Side-chain swaps in a nanobody against a DUF2283 domain-containing protein

A tyrosine stands out from a strand of the target, a DUF2283 domain-containing protein. The site around it combines hydrophobic side chains on neighbouring strands, an arginine, and a loop rich in lysine and glutamate.

Target sequence: MNNHPVYSHDRKGDILYISFSPGEKEKTAVKLTYDILLRFNRAEKRAIGITILNYSDMIKITERRQQNYYIPLDGLDDLEPDWQEDVIETLKRPPANYEVEFAVDNVMGPSVRFEHFDSFLIQEKTQRMAA

Starting nanobody (VHH, 116 residues): EVQLQASGGGLVQAGGSLRLSCAASRSIDDFLAVGWYRQAPGKQRELVASIIDDDFKHYPDSVKGRFAISRDNAENTVYLQMNSLKPEDTAVYYCNTITYDGEHFWGQGTQVTVSS

Folding the sequences together gives this model.
Amino acid sequence: MNNHPVYSHDRKGDILYISFSPGEKEKTAVKLTYDILLRFNRAEKRAIGITILNYSDMIKITERRQQNYYIPLDGLDDLEPDWQEDVIETLKRPPANYEVEFAVDNVMGPSVRFEHFDSFLIQEKTQRMAA
Amino acid sequence: EVQLQASGGGLVQAGGSLRLSCAASRSIDDFLAVGWYRQAPGKQRELVASIIDDDFKHYPDSVKGRFAISRDNAENTVYLQMNSLKPEDTAVYYCNTITYDGEHFWGQGTQVTVSS
Repeated sequence: MNNHPVYSHDRKGDILYISFSPGEKEKTAVKLTYDILLRFNRAEKRAIGITILNYSDMIKITERRQQNYYIPLDGLDDLEPDWQEDVIETLKRPPANYEVEFAVDNVMGPSVRFEHFDSFLIQEKTQRMAA
Repeated sequence: EVQLQASGGGLVQAGGSLRLSCAASRSIDDFLAVGWYRQAPGKQRELVASIIDDDFKHYPDSVKGRFAISRDNAENTVYLQMNSLKPEDTAVYYCNTITYDGEHFWGQGTQVTVSS
């Protein structure tokens, strides 16, 4: 089953919202980096969504043909070890691993690469017209 | 669905402060994000502050250090404290919520005018 994340691009805020489970409310969230937030069901180790701030900056890096660019997860250092393990396991499992590739770099430590950083239509206001 | 009512705008001299309020018709805990955007004449609407996942505050560089967003869940209200105001902060300010489906709801704007 190839479930693709649903993308919502707030161009006015320069924020990309990635949802693996649209409409699911979940308050458990952590910073992966200053600009990347993970929302997840911790008990199931199942990603619910990822929020990317300053999205245009991240796209510029990707468009410079650094598609193998891994982003160090500096936010993990603020978590207790059991939380770190749960976050890492969440990122390595479906559905998160449809979007991110987790790796450990000898210098940067835990890191991710995003698979699909294409801009999507700004659909927050226009999707209802298509229905 | 939510109705949002923004207030607190006005005319202020450069260097001054204003506090905007946005009253929501339902609990703001129901939303992925709540925030403030602004639009100056002839310009695109832009984000000035957001609270995402209840706790994570985000500001663009143009206002960081000068603006502060906060929320009062008991009052279903989001605030924007604006300090050290500059003429380039002149705009209509809109409050906004974002659902877990990615849907935006907007309030009516409140005008902020910063004179030299």

Every structure and every effect on binding described here is a computed prediction, and none has been measured. Residues are numbered sequentially along each chain, without an antibody numbering scheme. Each variant is made from the best design so far, called the parent sequence. In the starting model, all three binding loops (CDR1, CDR2 and CDR3) meet the target, as does part of the framework.

The first variant carries Asp29Gly and Leu32Lys in CDR1 and Phe56Met in CDR2. Binder Asp29 has a backbone hydrogen bond with target Lys27, Leu32 rests on target Tyr17, and Phe56 covers target Ala29, Val30, Lys31 and Leu37. The predicted verdict on binding: much worsened. The model cannot place the nanobody with confidence, so there are no new contacts to read. Putting a charge beside Tyr17 and removing a broad ring are both plausible causes.

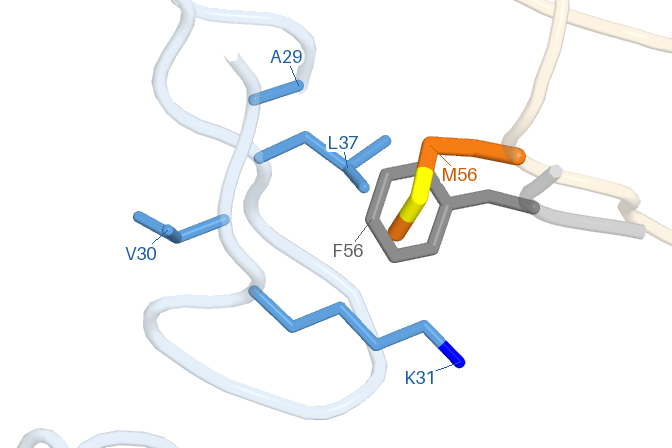
Phe56Met beside target Ala29, Val30, Lys31 and Leu37, with the old side chain in gray, the new one in orange and the target residues in blue. Only one of the repeated predictions is pictured each time, with dashes for its possible hydrogen bonds; some don't hold up in repeat predictions, and the text doesn't count them.

Ile52Leu in CDR2 is paired with Tyr100Ala in CDR3. Ile52 lies against target Leu37 and Thr51. Tyr100 spans target Gly23, Glu24, Lys25 and Arg39, hydrogen bonds to Lys27, and pairs its backbone with that of Gly23. If these swaps are introduced, binding is predicted to be severely impaired. No reliable complex emerges, perhaps because alanine leaves most of the ring's space empty.

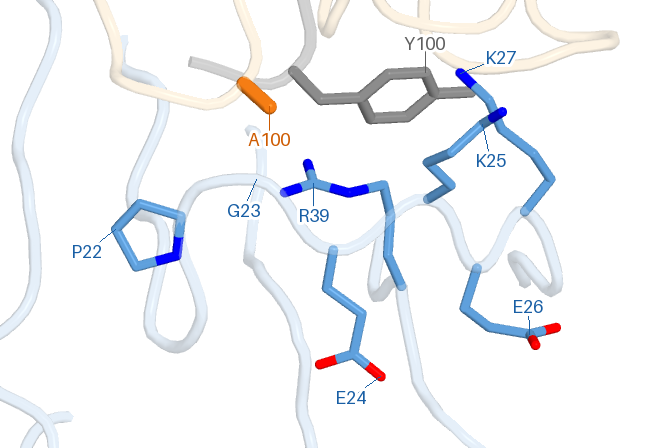
Tyr100Ala beside the target loop from Pro22 to Lys27 and target Arg39.

Asp30Asn and Ala33Asn in CDR1 come with Tyr100Phe. Asp30 forms a salt bridge with target Lys25, Ala33 grazes target Tyr17, and Tyr100 lies along the target's lysine-rich loop. This variant is expected to bind far less tightly than the parent sequence. Its placement is uncertain, and the effects of a lost charge, a larger polar group near Tyr17 and a lost hydroxyl cannot be separated.

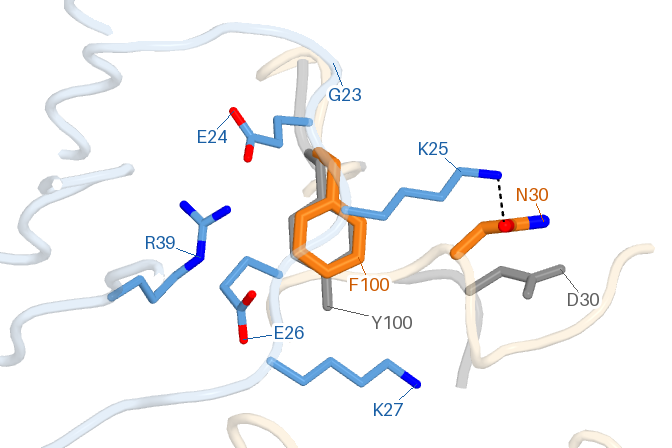
Tyr100Phe and Asp30Asn with target Gly23 to Lys27 and Arg39.

Ile52Thr and His104Tyr change the residue on target Leu37 and Thr51 and a CDR3 residue that touches target Asp10. The computed outcome is a large loss of binding. The model finds no convincing arrangement. Threonine may be too small and polar for the leucine opposite, or tyrosine too bulky beside the aspartate.

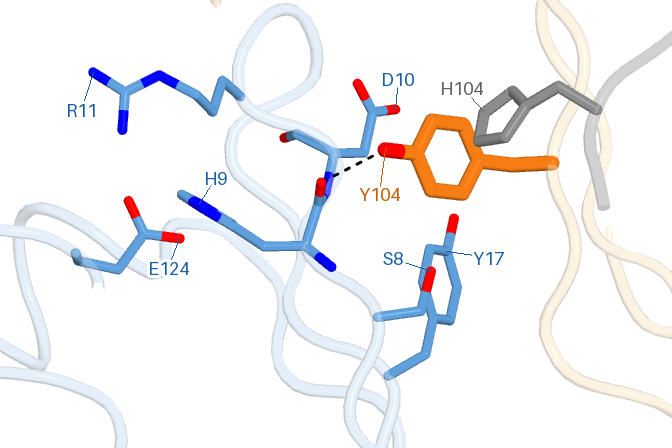
His104Tyr near target Ser8, His9, Asp10, Arg11 and Tyr17.

His58Ile replaces a CDR2 ring lying on target Ile15 and Leu53, while Tyr100Glu replaces the ring on the target loop. The modelled verdict: binding is much weaker. No dependable pose is found. Glutamate might seem a match for the nearby lysines and arginine, but it cannot supply a ring's flat surface, and the histidine swap may add to the damage.

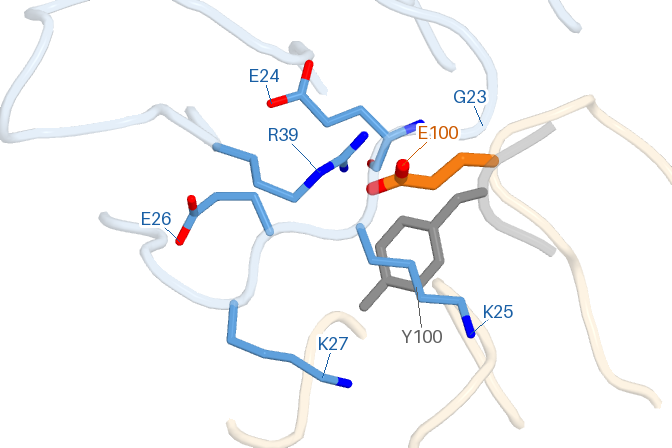
Tyr100Glu, laid onto the earlier design's pose, with target Gly23 to Lys27 and Arg39.

Ile98Leu and Asp101Glu both fall in CDR3. Ile98 sits against target Tyr17, and Asp101 hydrogen bonds to the backbone of target Gly23. With these swaps introduced, the prediction is improved binding. Leu98 stays on Tyr17, Glu101 rests against Gly23 without the hydrogen bond, and binder His104 eases away from target Asp10. Leucine's different branching may fit the ring better, though the contacts do not clearly explain the gain. Both swaps enter the parent sequence.

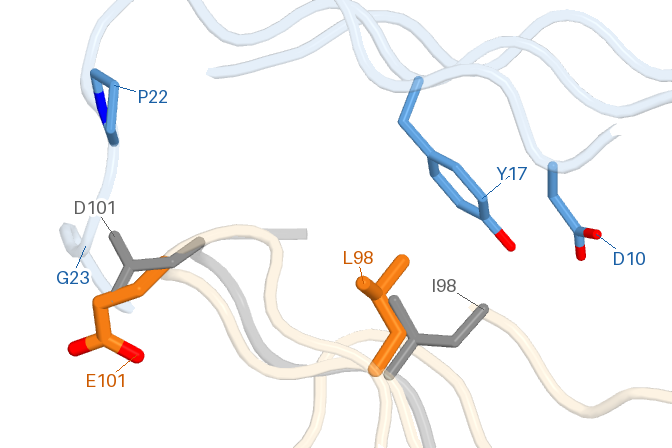
Ile98Leu and Asp101Glu with target Asp10, Tyr17, Pro22 and Gly23.

Phe56Ser, Tyr100Arg and His104Asp come together. Phe56 covers the target patch around Leu37, Tyr100 lines the target loop, and His104 now only brushes target Asp10. By prediction, the variant should bind much less tightly than the parent sequence. It has no trustworthy pose. Likely burdens are the loss of both large rings and the arrival of a positive charge near target Lys25, Lys27 and Arg39.

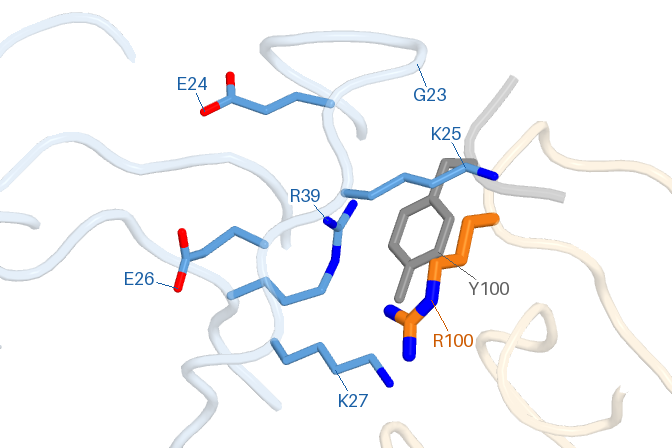
Tyr100Arg beside target Gly23 to Lys27 and Arg39.

Leu98Gln and Tyr100Glu alter the CDR3 side chains on target Tyr17 and on the target loop, respectively. The predicted outcome is a steep loss of binding. The complex is left unresolved. Both swaps exchange packing surface for flexible polar groups, which are costly to shield from water and may suit these positions poorly.

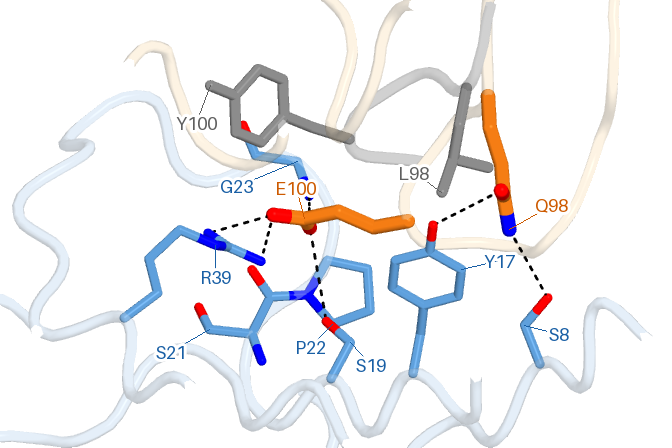
Tyr100Glu and Leu98Gln among target Ser8, Tyr17, Ser19, Pro22, Gly23 and Arg39.

The next variant combines Leu32Asp, Asp53Val and Phe56Leu. In the parent sequence, Leu32 touches target Tyr17 and Arg39, Asp53 in CDR2 meets target Ala29 and forms a salt bridge with Arg39, and Phe56 covers its strand patch. The computed verdict on binding: greatly worsened. With no secure pose the cause stays open, although partly burying an aspartate against Tyr17 could be expensive.

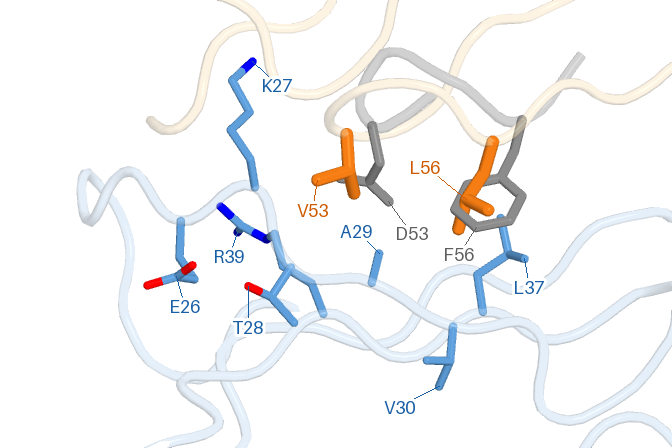
Asp53Val and Phe56Leu with target Glu26 to Val30, Leu37 and Arg39.

Phe56Ser is combined with Leu98Ile, which restores the starting residue on target Tyr17. Phe56 reaches target Ala29, Val30, Lys31 and Leu37. If this pair is introduced, the expected result is badly impaired binding. Ile98 still meets Tyr17, but Ser56 keeps only Leu37. The uncovered patch is the likeliest explanation, with a possible contribution from the reversion.

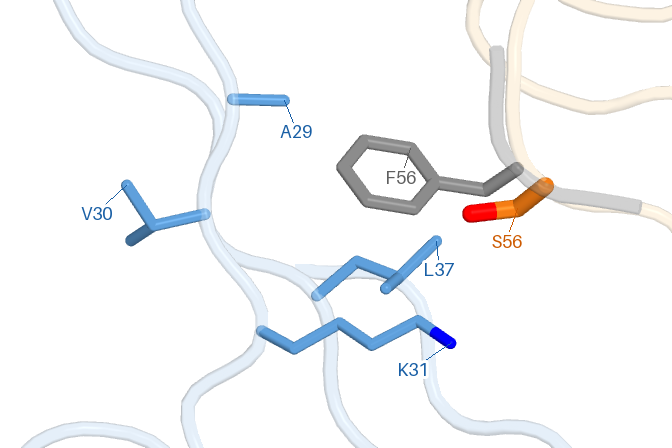
Phe56Ser opposite target Ala29, Val30, Lys31 and Leu37.

Ile52Leu, Phe56Gln and Tyr100Glu change both CDR2 residues on target Leu37 along with the ring on the target loop. This variant is expected to hold the target far more weakly than the parent sequence does. The model settles on no clear binding mode, plausibly because polar chains replace both aromatic surfaces at once.

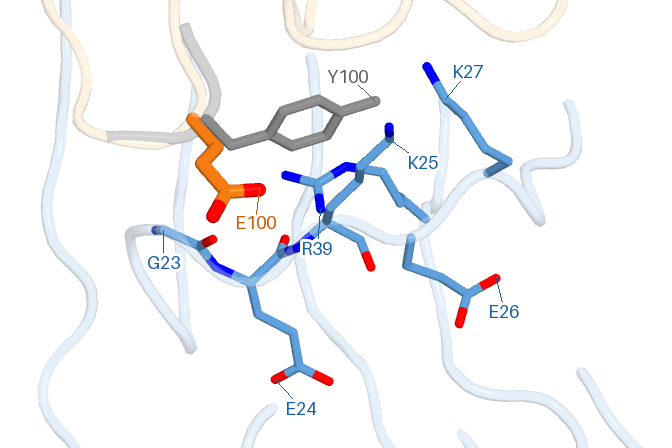
Tyr100Glu, superposed on the earlier design's pose, beside target Gly23 to Lys27 and Arg39.

Asp29Gly, Asp30Ile and Leu32Tyr all lie in CDR1. Asp29 has backbone hydrogen bonds with target Lys25 and Lys27, Asp30 is just within reach of Lys25, and Leu32 contacts target Tyr17 and Arg39. The modelled outcome is a large loss of binding. No pose can be trusted. Removing acids near the lysines may weaken attraction, while glycine could loosen CDR1 and tyrosine could crowd it.

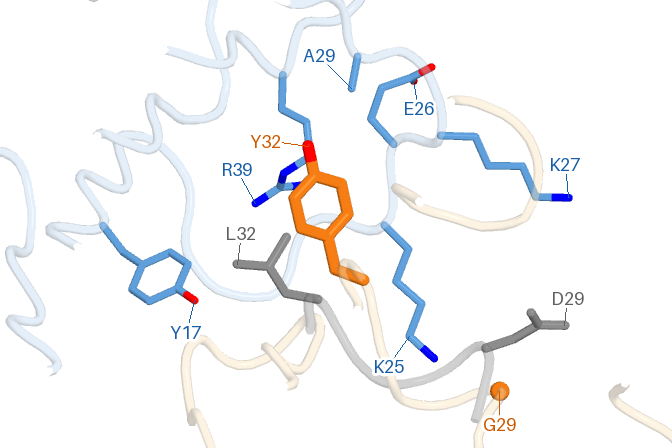
Leu32Tyr and Asp29Gly with target Tyr17, Lys25 to Lys27, Ala29 and Arg39.

Asp53Leu is paired with Tyr100Phe. Asp53 touches target Ala29 and pairs its charge with target Arg39, while Tyr100 lies along the loop and hydrogen bonds to target Lys27. The predicted verdict on binding: improved. Binder Leu53 now leans on Lys27 and Arg39. Phe100 keeps the ring contacts and the backbone bond to target Gly23, and touches Lys27 without a hydrogen bond. Lysine and arginine have long hydrocarbon stems, so nonpolar packing may repay the lost polar bonds, even though binder Arg71 now sits near the like charge of Lys27.

Both swaps join the parent sequence. The earlier loss involving Tyr100Phe therefore probably reflects its companion swaps or its different background.

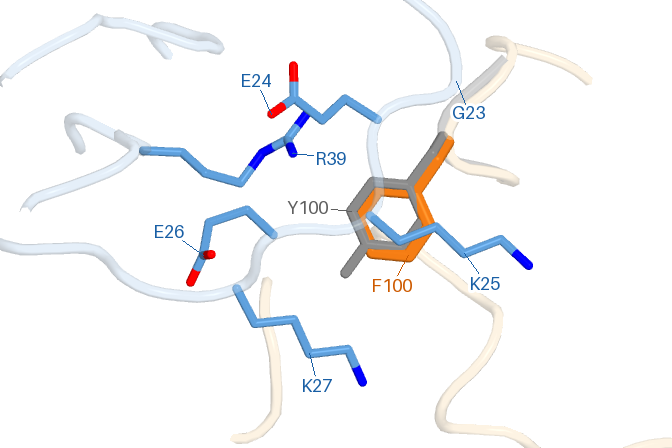
Tyr100Phe against target Gly23 to Lys27 and Arg39.

Asp30Tyr and Phe100Leu replace an acid that skims target Lys25 and the ring spanning target Gly23, Glu24, Lys25, Lys27 and Arg39. If they are introduced, predicted binding is heavily impaired. Tyr30 gains contact with Lys25, and Leu100 keeps the backbone bond but reaches only Gly23 and Lys25. This suggests that position 100 needs a ring's breadth as well as hydrophobicity, though the lost acid may also matter.

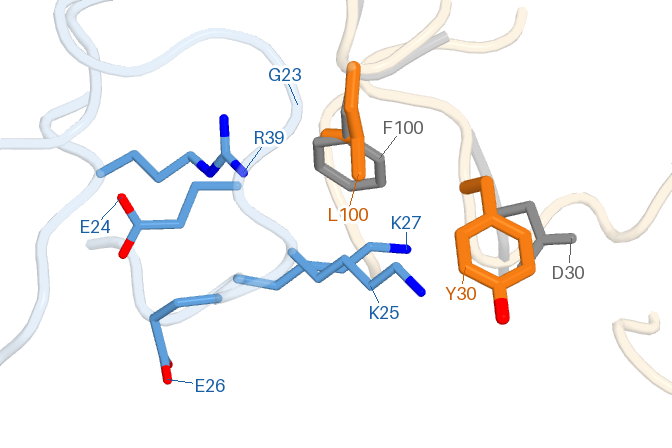
Phe100Leu and Asp30Tyr with target Gly23 to Lys27 and Arg39.

Asp29Glu accompanies Phe56Val. Asp29 has its backbone hydrogen bond with target Lys27, and Phe56 lies over target Ala29, Lys31 and Leu37. In the model, this variant should bind less tightly than the parent sequence. Glu29 preserves the hydrogen bond, Val56 holds Lys31 and Leu37 but loses Ala29, and binder Phe100 slips off target Glu24. Valine probably replaces only part of the ring's coverage.

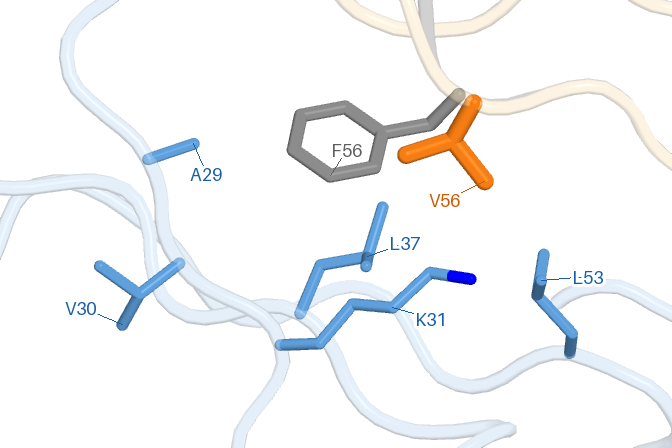
Phe56Val facing target Ala29, Val30, Lys31, Leu37 and Leu53.

Val34Met in CDR1 comes with Thr99Asp and Gly102Leu in CDR3. None of the old residues is in consistent contact with the target. The predicted outcome is a gain in binding. Met34 and Asp99 make no lasting contact either, but Leu102 settles onto target Val6, Tyr7, Ser8, Tyr17 and Ser19. In CDR1, Asp30 regains its salt bridge with target Lys25, Leu32 meets target Arg39 and Ala33 meets Tyr17, while some packing on target Lys12 and Lys27 is lost. Covering unused strand surface with leucine is the most evident explanation, although no variant isolates it. All three swaps pass into the parent sequence.

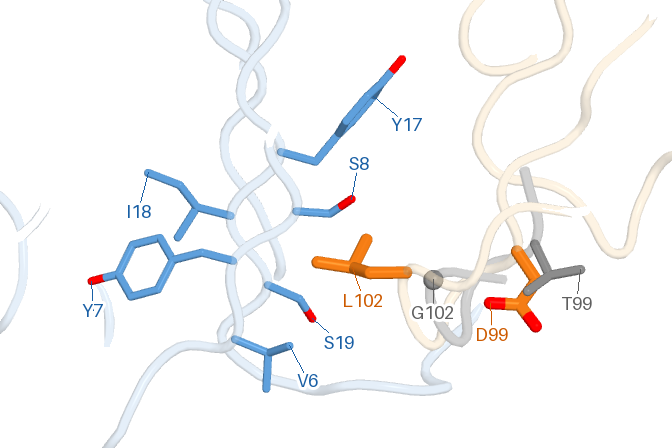
Gly102Leu and Thr99Asp with target Val6 to Ser8 and Tyr17 to Ser19.

Ala33Phe, Ile52Leu and Phe56Leu are made together. Ala33 touches target Tyr17, Ile52 touches target Leu37, and Phe56 covers target Ala29, Lys31 and Leu37. The computed verdict on binding: much worsened. Phe33 remains on Tyr17 and Leu52 reaches target Leu37 and Thr51, but Leu56 retains only Leu37. Framework Leu47 also loses its backbone hydrogen bond with target Lys12. Reduced coverage at position 56 may be responsible, or the added bulk at position 33 may shift the nanobody.

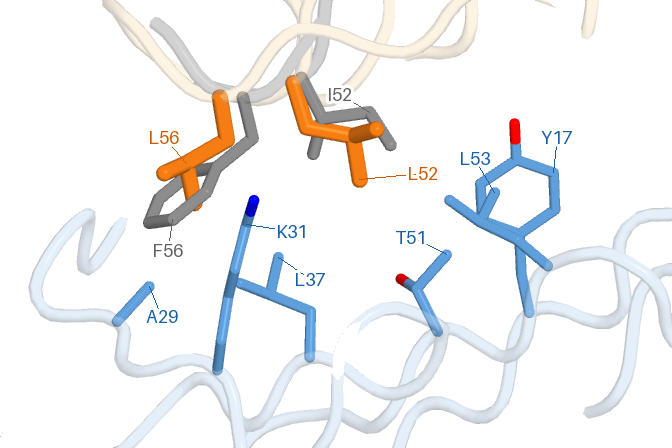
Ile52Leu and Phe56Leu among target Tyr17, Ala29, Lys31, Leu37, Thr51 and Leu53.

The best design overall carries Val34Met, Asp53Leu, Ile98Leu, Thr99Asp, Tyr100Phe, Asp101Glu and Gly102Leu. It is predicted to bind far better than the starting nanobody, and its interface is modelled with confidence.

Final sequence: EVQLQASGGGLVQAGGSLRLSCAASRSIDDFLAMGWYRQAPGKQRELVASIILDDFKHYPDSVKGRFAISRDNAENTVYLQMNSLKPEDTAVYYCNTLDFELEHFWGQGTQVTVSS

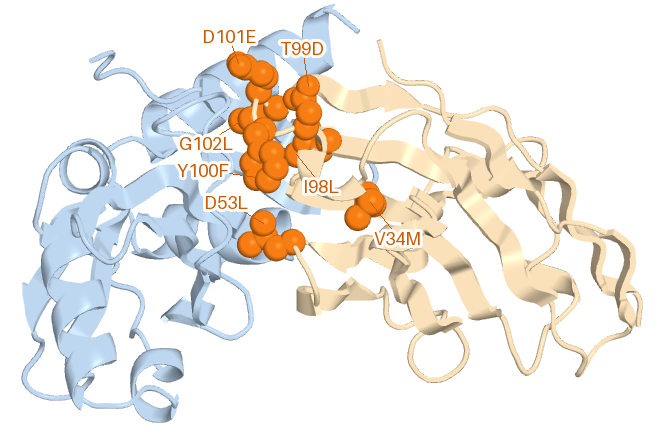
The whole final complex, with the target in pale blue, the binder in pale orange and the side chains that differ from the start as orange spheres.

Because the swaps come in groups, the preferences at single positions are inferences. The predictions favor two aromatic anchors on the binder: phenylalanine at 56, over target Ala29, Lys31 and Leu37, and a ring at 100, along target Gly23 to Lys25 and Arg39, where a hydroxyl appears dispensable. They also favor designs with leucine at 53 against target Lys27 and Arg39, at 98 on target Tyr17, and at 102 on the strands beside that tyrosine.

Around this core, the favored design keeps acids at binder positions 29, 30 and 54, facing target Lys25 and Lys27. It retains Leu32 and a small Ala33 in CDR1, Ile52 and His58 on the target's hydrophobic strand residues, and framework Tyr37, Arg45 and Leu47 against the target stretch from Asp10 to Gly13. The predictions argue against replacing either anchor with an aliphatic, polar or charged side chain, placing polar or bulky groups against target Tyr17, and stripping the acids from CDR1.